Q: The target is a DUF386 family protein from Sphaerochaeta: MIHDTLDQLVFYAPAIPHLEQIASLDDTGVSIEGMKVVFSQCITTAFDGTFMVHPSKVCVVLTLQGSELLVTTYRRKDQEGTMDEKGFISIEDSEATDVVRSEEGTFTVFMPGEPFAYGIQGEEGPTTIKHLLIVLDET

The starting minibinder is: SRRRERGLRILERLFAEFFREDPERAERFLERVRRADFPGALRIYFEFFREYLREHPELARLQRQVFEALKRLAEAA

This is the structural model for those sequences.
């Protein structure tokens, strides 16, 4: 899991195709060439032990407004289950090992096969957020 | 320079297990760092983790420290 401020994109961009272009995205949710973008405005929820994973593509969470927790696990479970139409597999009953707070002006990268959950509430409880889930093309 | 040497020692310590698992790729990574080819070094690093992340979760936990060390070396270059 990579977590950094948007002004640091230039450091990572040579290693991850299309990553630098995430800085041009906003709350319209309009995708650009090289990625698929899903915008959501939602209320943060308690972590319930459920992760998602993309087995082949880099995923990015970009928080546009508010604050949320992003959660991953390095306690590996087999990636069993049905792949959805966007290529995600659901992983249940896993223990969180790492947590970051994602805020406006930060981005978080999940590598292929790295499980994650996003939109998770912190100690402040449920809050309204706007964020992007971004799936980067491989080339 | 002294900052460059310190940064290289930090990276070598963090990658001790990387060297055991794929010593040839690890040497290519450090060669890129020595040449200040940080984009090339990062590419080698991500290719390694894409292949081994499931089997080596301890290396994934070290990612933050690796990136901080590389950033310090890039600033010193």
């Amino acid at each position: 899991m990579i977590h950094d401020t948007l002004d640091q994109l230039v450091f990572y961009a040579p290693a991850i195709p299309h990553l630098e272009q995430i800085a041009s995205l906003d709350d319209t949710g309009v995708s650009i060439e090289g990625m698929k973008v899903v915008f959501s405005q939602c209320i943060t929820t308690a972590f319930d032990g459920t992760f998602m994973v993309h087995p082949s593509k880099v995923c990015v969470v970009l928080t546009l407004q508010g604050s949320e927790l992003l959660v991953t696990t390095y306690r590996r479970k087999d990636q069993e289950g049905t792949m959805d139409e966007k290529g995600f597999i659901s992983i249940e009953d896993s223990e969180a090992t790492d947590v970051v707070r994602s805020e406006e002006g930060t981005f978080t990268v999940f590598m292929p096969g790295e499980p994650f959950a996003y939109g998770i509430q912190g100690e402040e409880g449920p809050t309204t957020i706007k964020h992007l889930l971004i799936v980067l093309d491989e080339t | 320079s002294r900052r460059r040497e310190r940064g290289l020692r930090i990276l070598e310590r963090l990658f001790a297990e990387f060297f055991r698992e794929d010593p040839e790729r690890a040497e290519r990574f450090l060669e890129r760092v020595r040449r200040a080819d940080f984009p090339g070094a990062l590419r080698i690093y991500f290719e390694f983790f894409r292949e081994y992340l499931r089997e080596h979760p301890e290396l994934a936990r070290l990612q933050r420290q690796v990136f901080e060390a590389l950033k310090r070396l890039a600033e010193a270059a």

A: All structures and binding effects here are computed, not measured.

Q: Would the F67A/L70M variant be preferred over the starting design for engaging the target?

A: No, the start is predicted to bind better. In binder helix 4, F67 rests against target I2 and Y12, while L70 grazes target F11. The variant has no reliable pose. Alanine probably leaves that hydrophobic patch uncovered, though methionine could also contribute.

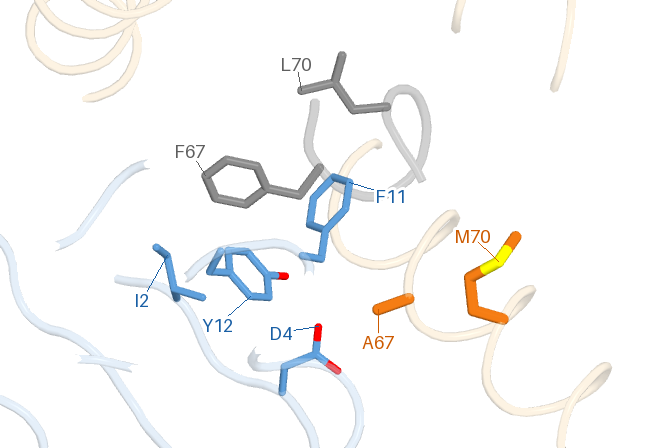
F67A/L70M overlaid on the earlier pose near target I2, F11 and Y12, with old side chains gray, new ones orange and target residues blue. Only one of the repeated predictions is pictured each time, with dashes for its possible hydrogen bonds; some don't hold up in repeat predictions, and the text doesn't count them.

Q: If F46Y/K71V were made, would binding suffer?

A: Yes, predicted binding suffers badly. Binder F46, in helix 3, contacts target I2, A15, I16 and M111; K71, in helix 4, forms a salt bridge with target D4 and lies against F11. No dependable pose emerges, but valine cannot keep that bridge, and tyrosine's hydroxyl may crowd the site.

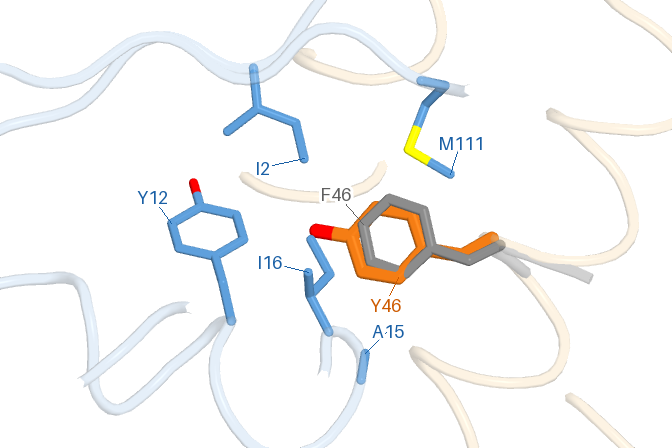
F46Y overlaid on the earlier pose near target I2, A15, I16 and M111.

Q: If we swap in F67L/L70F, does the binder hold on any differently?

A: Not really; the predicted hold is similar, so the start remains the running best. L67 only brushes target M1 and I2, whereas F70 now packs against F11. The pose shifts, bringing binder R43 to target A15, and binder L53 and Q63 to target Y74. These gains may offset the ring lost at 67.

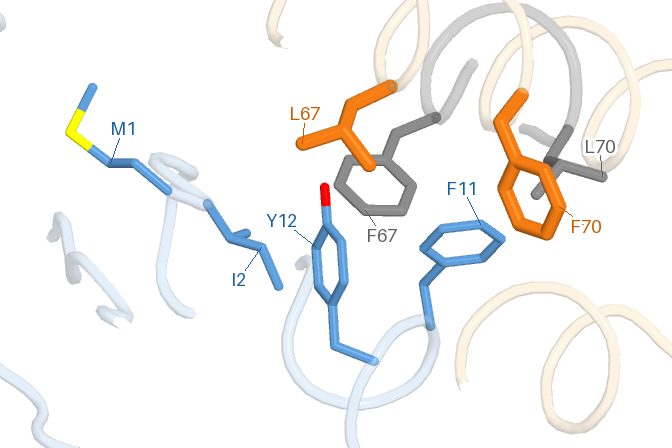
F67L/L70F with target M1, I2, F11 and Y12.

Q: Would Q63I/K71P make the binder better?

A: Probably not; it looks far worse, with no trustworthy pose. Binder Q63, in helix 4, only skims target M1 and I2. Proline at 71 removes the charge that pairs with target D4 and likely disrupts the helix, making it the stronger suspect.

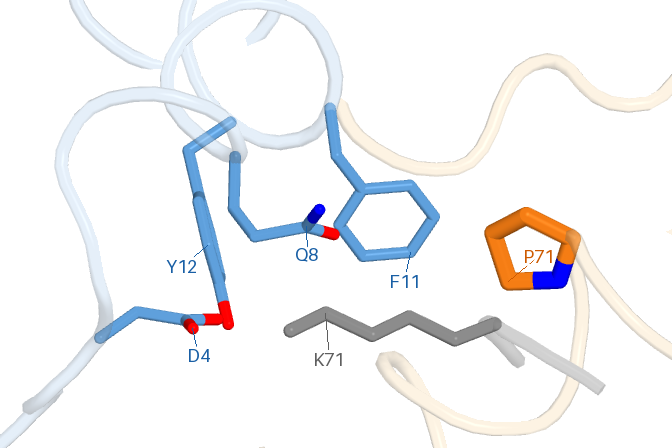
K71P overlaid on the earlier pose near target D4, Q8 and F11.

Q: I only have budget for variants that improve binding. Does P39L/A74V qualify?

A: It doesn't; predicted binding goes down. Binder P39, in helix 3, sits against target P14, and A74, in helix 4, lightly touches target F11. Both replacements are larger and may not fit beside this target helix, but the pose is too uncertain to tell.

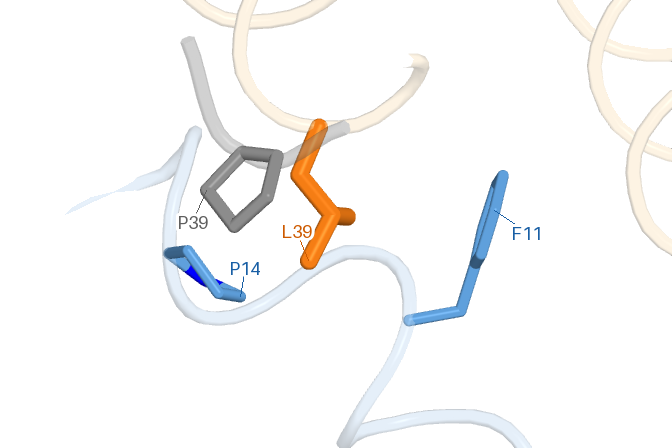
P39L with target F11 and P14.

Q: Would P57W/Q63M be preferred over the running best?

A: No, the running best is expected to bind better. Binder P57, early in helix 4, grazes Y74 in a target loop, and Q63 has only light contacts. Tryptophan may be too bulky beside that loop, though an unresolved pose leaves methionine equally open to blame.

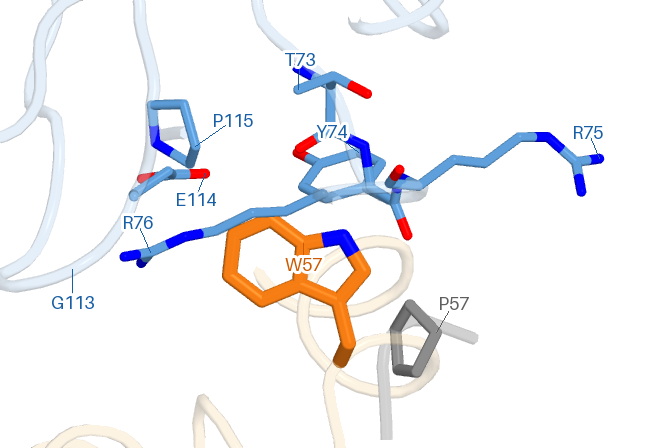
P57W with target Y74, R76, E114 and P115.

Q: Would binding suffer with R50K/K71M?

A: Yes, it is predicted to, and no clear pose forms. Binder R50, in helix 3, brushes target M111 and P112, and lysine keeps its charge. Methionine resembles K71 in length but cannot form a salt bridge with target D4, suggesting that charge matters there.

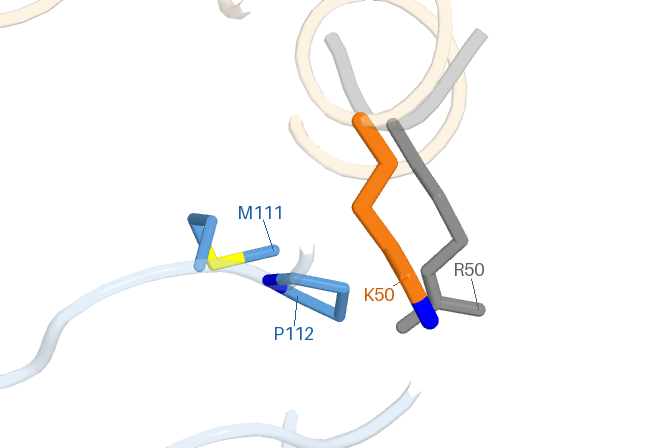
R50K overlaid on the earlier pose near target M111 and P112.

Q: Does swapping in P39M/F67Y change the binder's hold?

A: Yes, the modelled hold weakens, and the placement becomes uncertain. Methionine replaces the compact ring facing target P14, while tyrosine adds a hydroxyl to the ring facing target I2 and Y12. Either could disturb close hydrophobic packing.

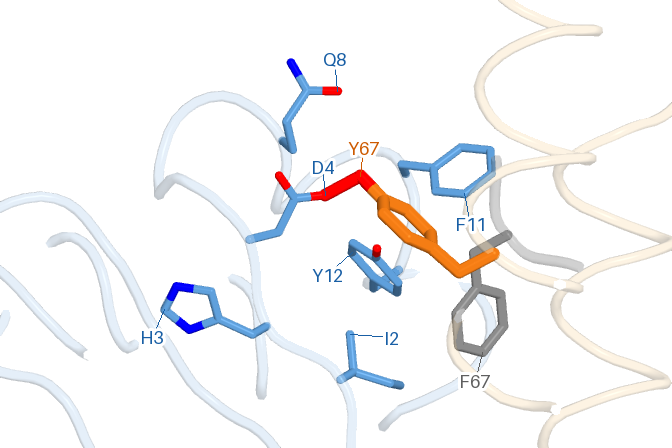
F67Y with target I2, D4, F11 and Y12.

Q: Would F67M/L70R improve the binder?

A: Probably not; it looks much worse and lacks a credible pose. Methionine gives up the flat ring against target I2 and Y12, and arginine puts a charge beside hydrophobic target F11. Both plausibly cost something.

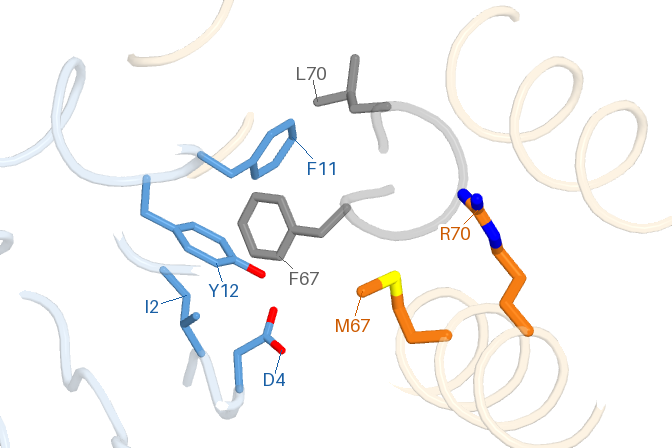
F67M/L70R overlaid on the earlier pose near target I2, F11 and Y12.

Q: Does L42S/L53F earn a place in my budget?

A: It doesn't; computed binding falls sharply. In binder helix 3, L42 leans on target F11 and L53 just reaches target P112. There is no firm pose to inspect, but small, polar serine probably strips cover from F11, and phenylalanine may crowd the loop.

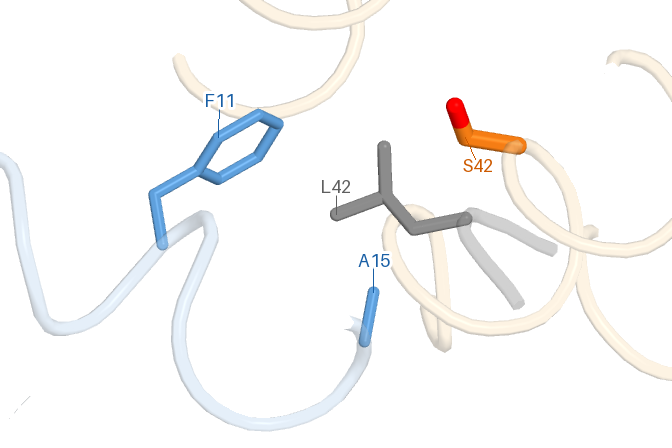
L42S overlaid on the earlier pose near target F11 and A15.

Q: Would R43G/P57D engage the target better than the running best?

A: No; neither is predicted to bind better, so the start stays. In helix 3, G43 grazes target A15 as arginine did, while D57 packs more fully against target Y74. The pose moves, with binder F49 meeting target M111 and E114, and binder L53 meeting Y74. Glycine's tendency to loosen helices might cancel those gains.

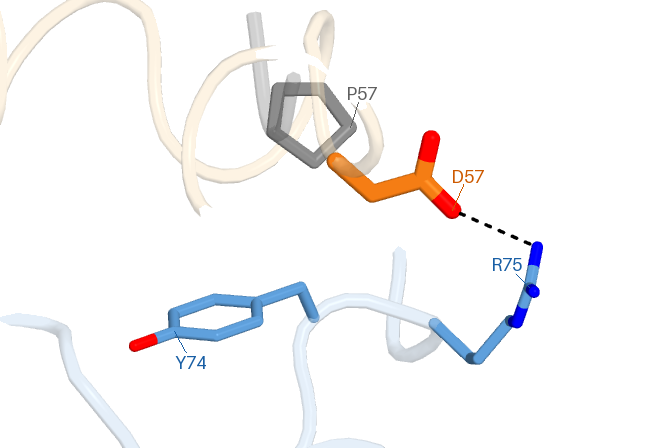
P57D with target Y74 and R75.

Q: If P39F/P57D were made, would binding suffer?

A: Yes, heavily in the prediction, with no settled pose. P57D was tolerated alongside R43G, so suspicion falls on the bulky phenylalanine facing target P14. Leucine and methionine at binder position 39 also accompanied losses, consistent with limited room.

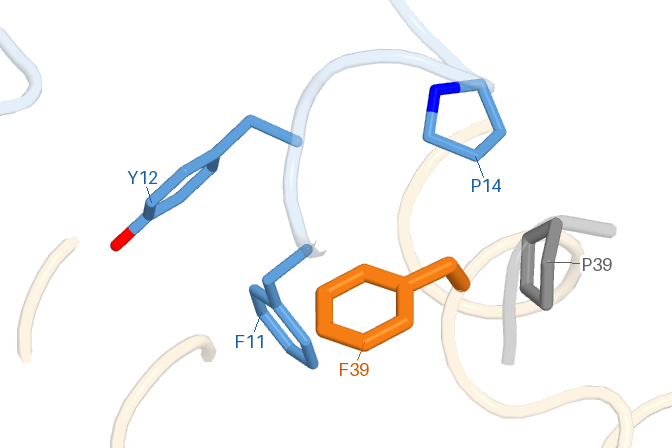
P39F overlaid on the earlier pose near target F11, Y12 and P14.

Q: With F46L/Q63L, does the binder hold on any differently?

A: Yes, it is predicted to lose hold, and its position is unclear. Leucine may fit poorly where F46 meets target I2, A15, I16 and M111. At 63, isoleucine, methionine and now leucine have all accompanied losses, so sizeable hydrophobic residues may be unwelcome near target M1.

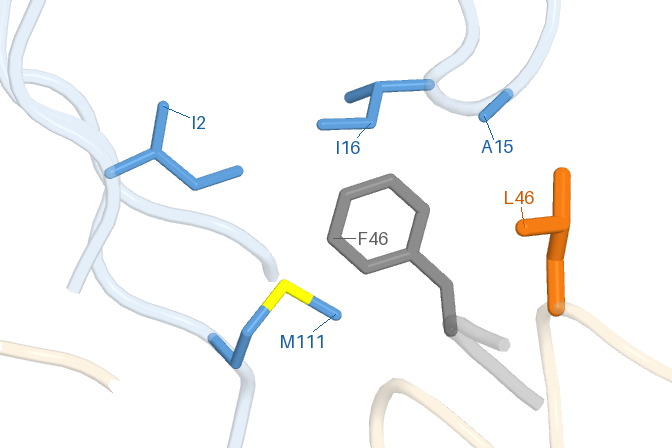
F46L overlaid on the earlier pose near target I2, A15, I16 and M111.

Q: Would F46S/P57L make the binder better?

A: Probably, yes; predicted binding improves, making this the running best. S46 gives up phenylalanine's broad contacts but stays against target A15 and hydrogen-bonds to its backbone. L57 packs against target Y74 and R76. Binder R43 also gains target P14, and binder F49 gains M111. A small hydrogen-bonding residue may seat helix 3 better, though the two mutations share the credit.

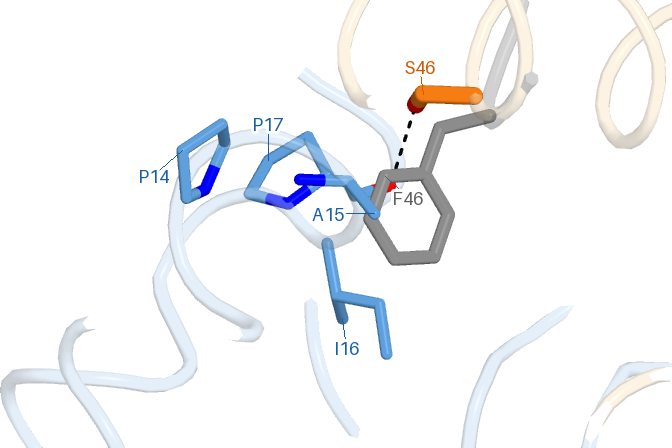
F46S near target P14, A15, I16 and P17, with the old binder overlaid on the new pose.

Q: Building on F46S/P57L, does R4E/R64H qualify for my budget?

A: It doesn't; expected binding drops. Binder position 4, in helix 1, makes no lasting target contact either way. In helix 4, R64 lies along target M1, whereas the shorter histidine only brushes M1 and H3; binder L42 also loses target A15. That lost packing may outweigh a new hydrogen bond from binder R50 to A15's backbone and a salt bridge from binder R61 to target D98.

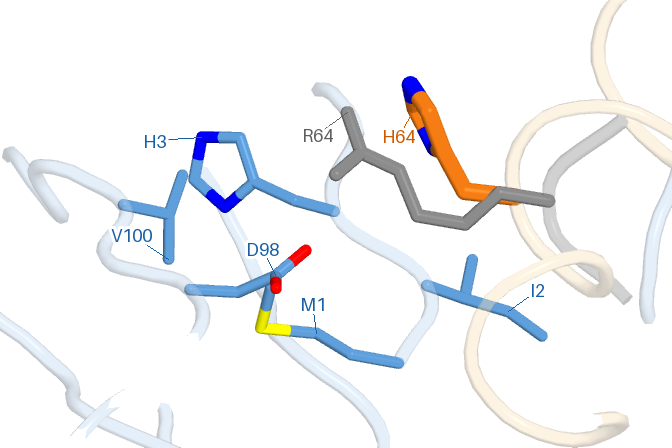
R64H with target M1, H3 and D98.

Q: Would Q63A/R64H be preferred over the running best?

A: No, the running best is predicted to bind far better. In that design, binder Q63 contacts target I2 and M111 and hydrogen-bonds to E114, while R64 covers M1. The variant has no convincing pose. Shortening both neighbors may remove too much support at once.

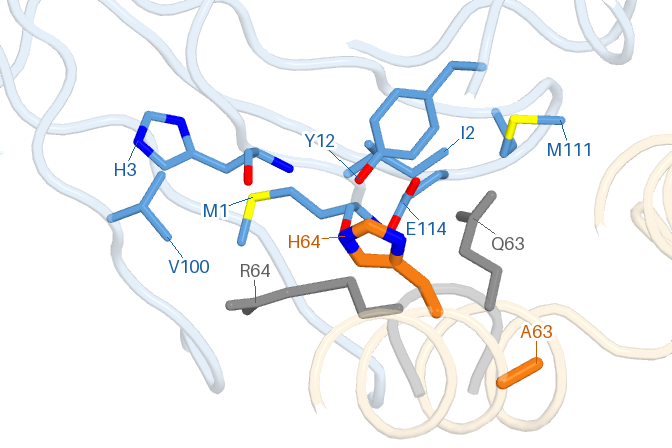
Q63A/R64H with target M1, I2, M111 and E114.

Q: Would binding suffer with F15L/F18E?

A: No, predicted binding improves greatly, and this becomes the running best. Both positions lie in binder helix 1, with no persistent target contact before or after. Binder Q63 gains packing and a hydrogen bond to the backbone at target M1, while binder L42 loses A15. These contacts hardly explain so large a gain; an effect on the binder's own fold is possible.

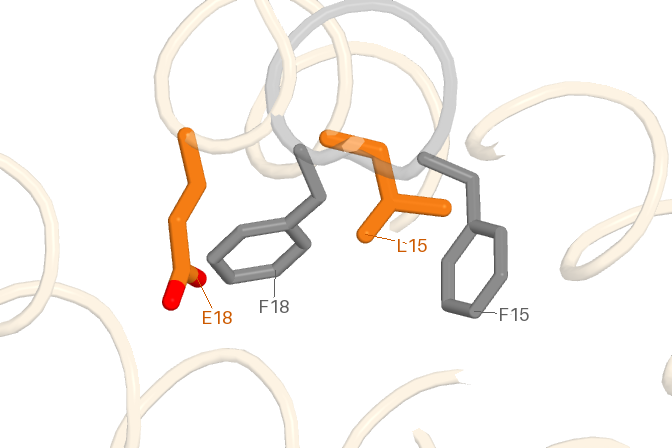
F15L/F18E, with no target residue close enough to be drawn.

Q: If we add Q63A/E75A to that design, does the hold change?

A: Yes, it is predicted to hold on better, and both mutations are kept. A63 loses the hydrogen bond and only grazes target M1; position 75, late in helix 4, has no stable target contact either way. Binder L42, R54 and K71 gain packing with target A15, P112 and Q8, respectively, while binder L57 loses target E114. Alanine may let the helices settle closer. Q63A's earlier loss came with R64H and a different helix 1, so its effect may depend on context.

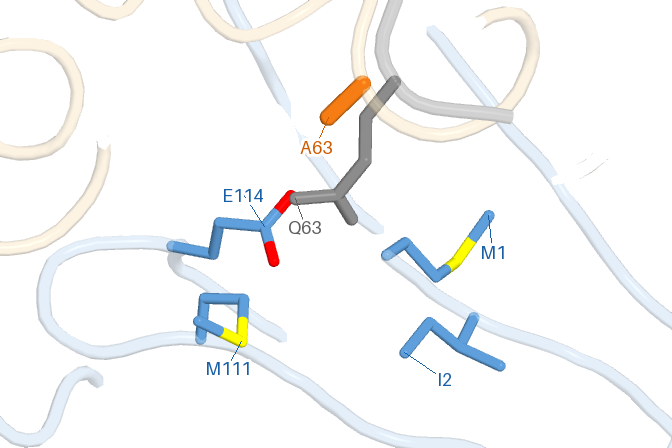
Q63A with target M1, I2, M111 and E114.

Q: Which design is best overall?

A: The one carrying F15L/F18E/F46S/P57L/Q63A/E75A, which has a confidently modelled interface and is predicted to bind far better than the start: SRRRERGLRILERLLAEEFREDPERAERFLERVRRADFPGALRIYSEFFREYLREHLELARLARQVFEALKRLAAAA

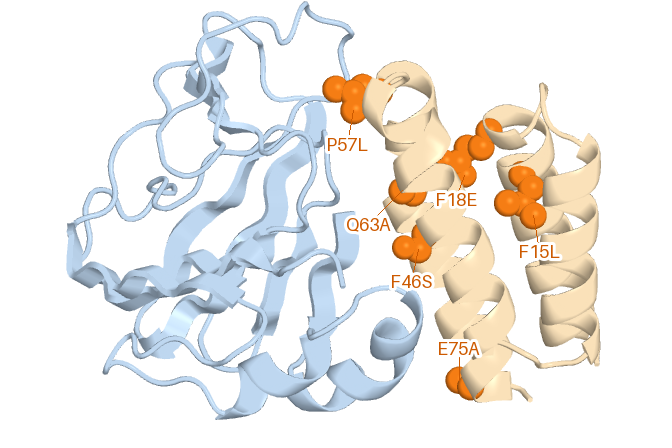
The final complex, with the target pale blue, the binder pale orange and side chains differing from the start as orange spheres.

Q: What does this target want from a binder?

A: The predictions favor hydrophobic cover for the target's helical patch, supplied by binder helices 3 and 4. Binder L42, L70 and A74 surround target F11, F67 sets a ring against I2 and Y12, and compact P39 joins R43 at P14. Polar partners complete that patch: binder K71 pairs with target D4 and hydrogen-bonds to Q8, and small S46 bonds to A15's backbone.

At the target's loops, they favor binder L57, A60 and R61 around Y74, F49 against M111 and E114, and R50 and R54 against P112, with R54 also bonding to P55's backbone. Target M1 appears to suit long binder R64, with room for alanine at 63. Away from the interface, L15 and E18 are favored together.

They argue against enlarging binder position 39, removing the charge at 71, or using histidine at 64, serine at 42, arginine at 70, tryptophan at 57, tyrosine or leucine at 46, or sizeable hydrophobic residues at 63. Replacing F67 only breaks even, and only with phenylalanine at 70. Since every mutation comes paired, these single-position preferences remain inferences.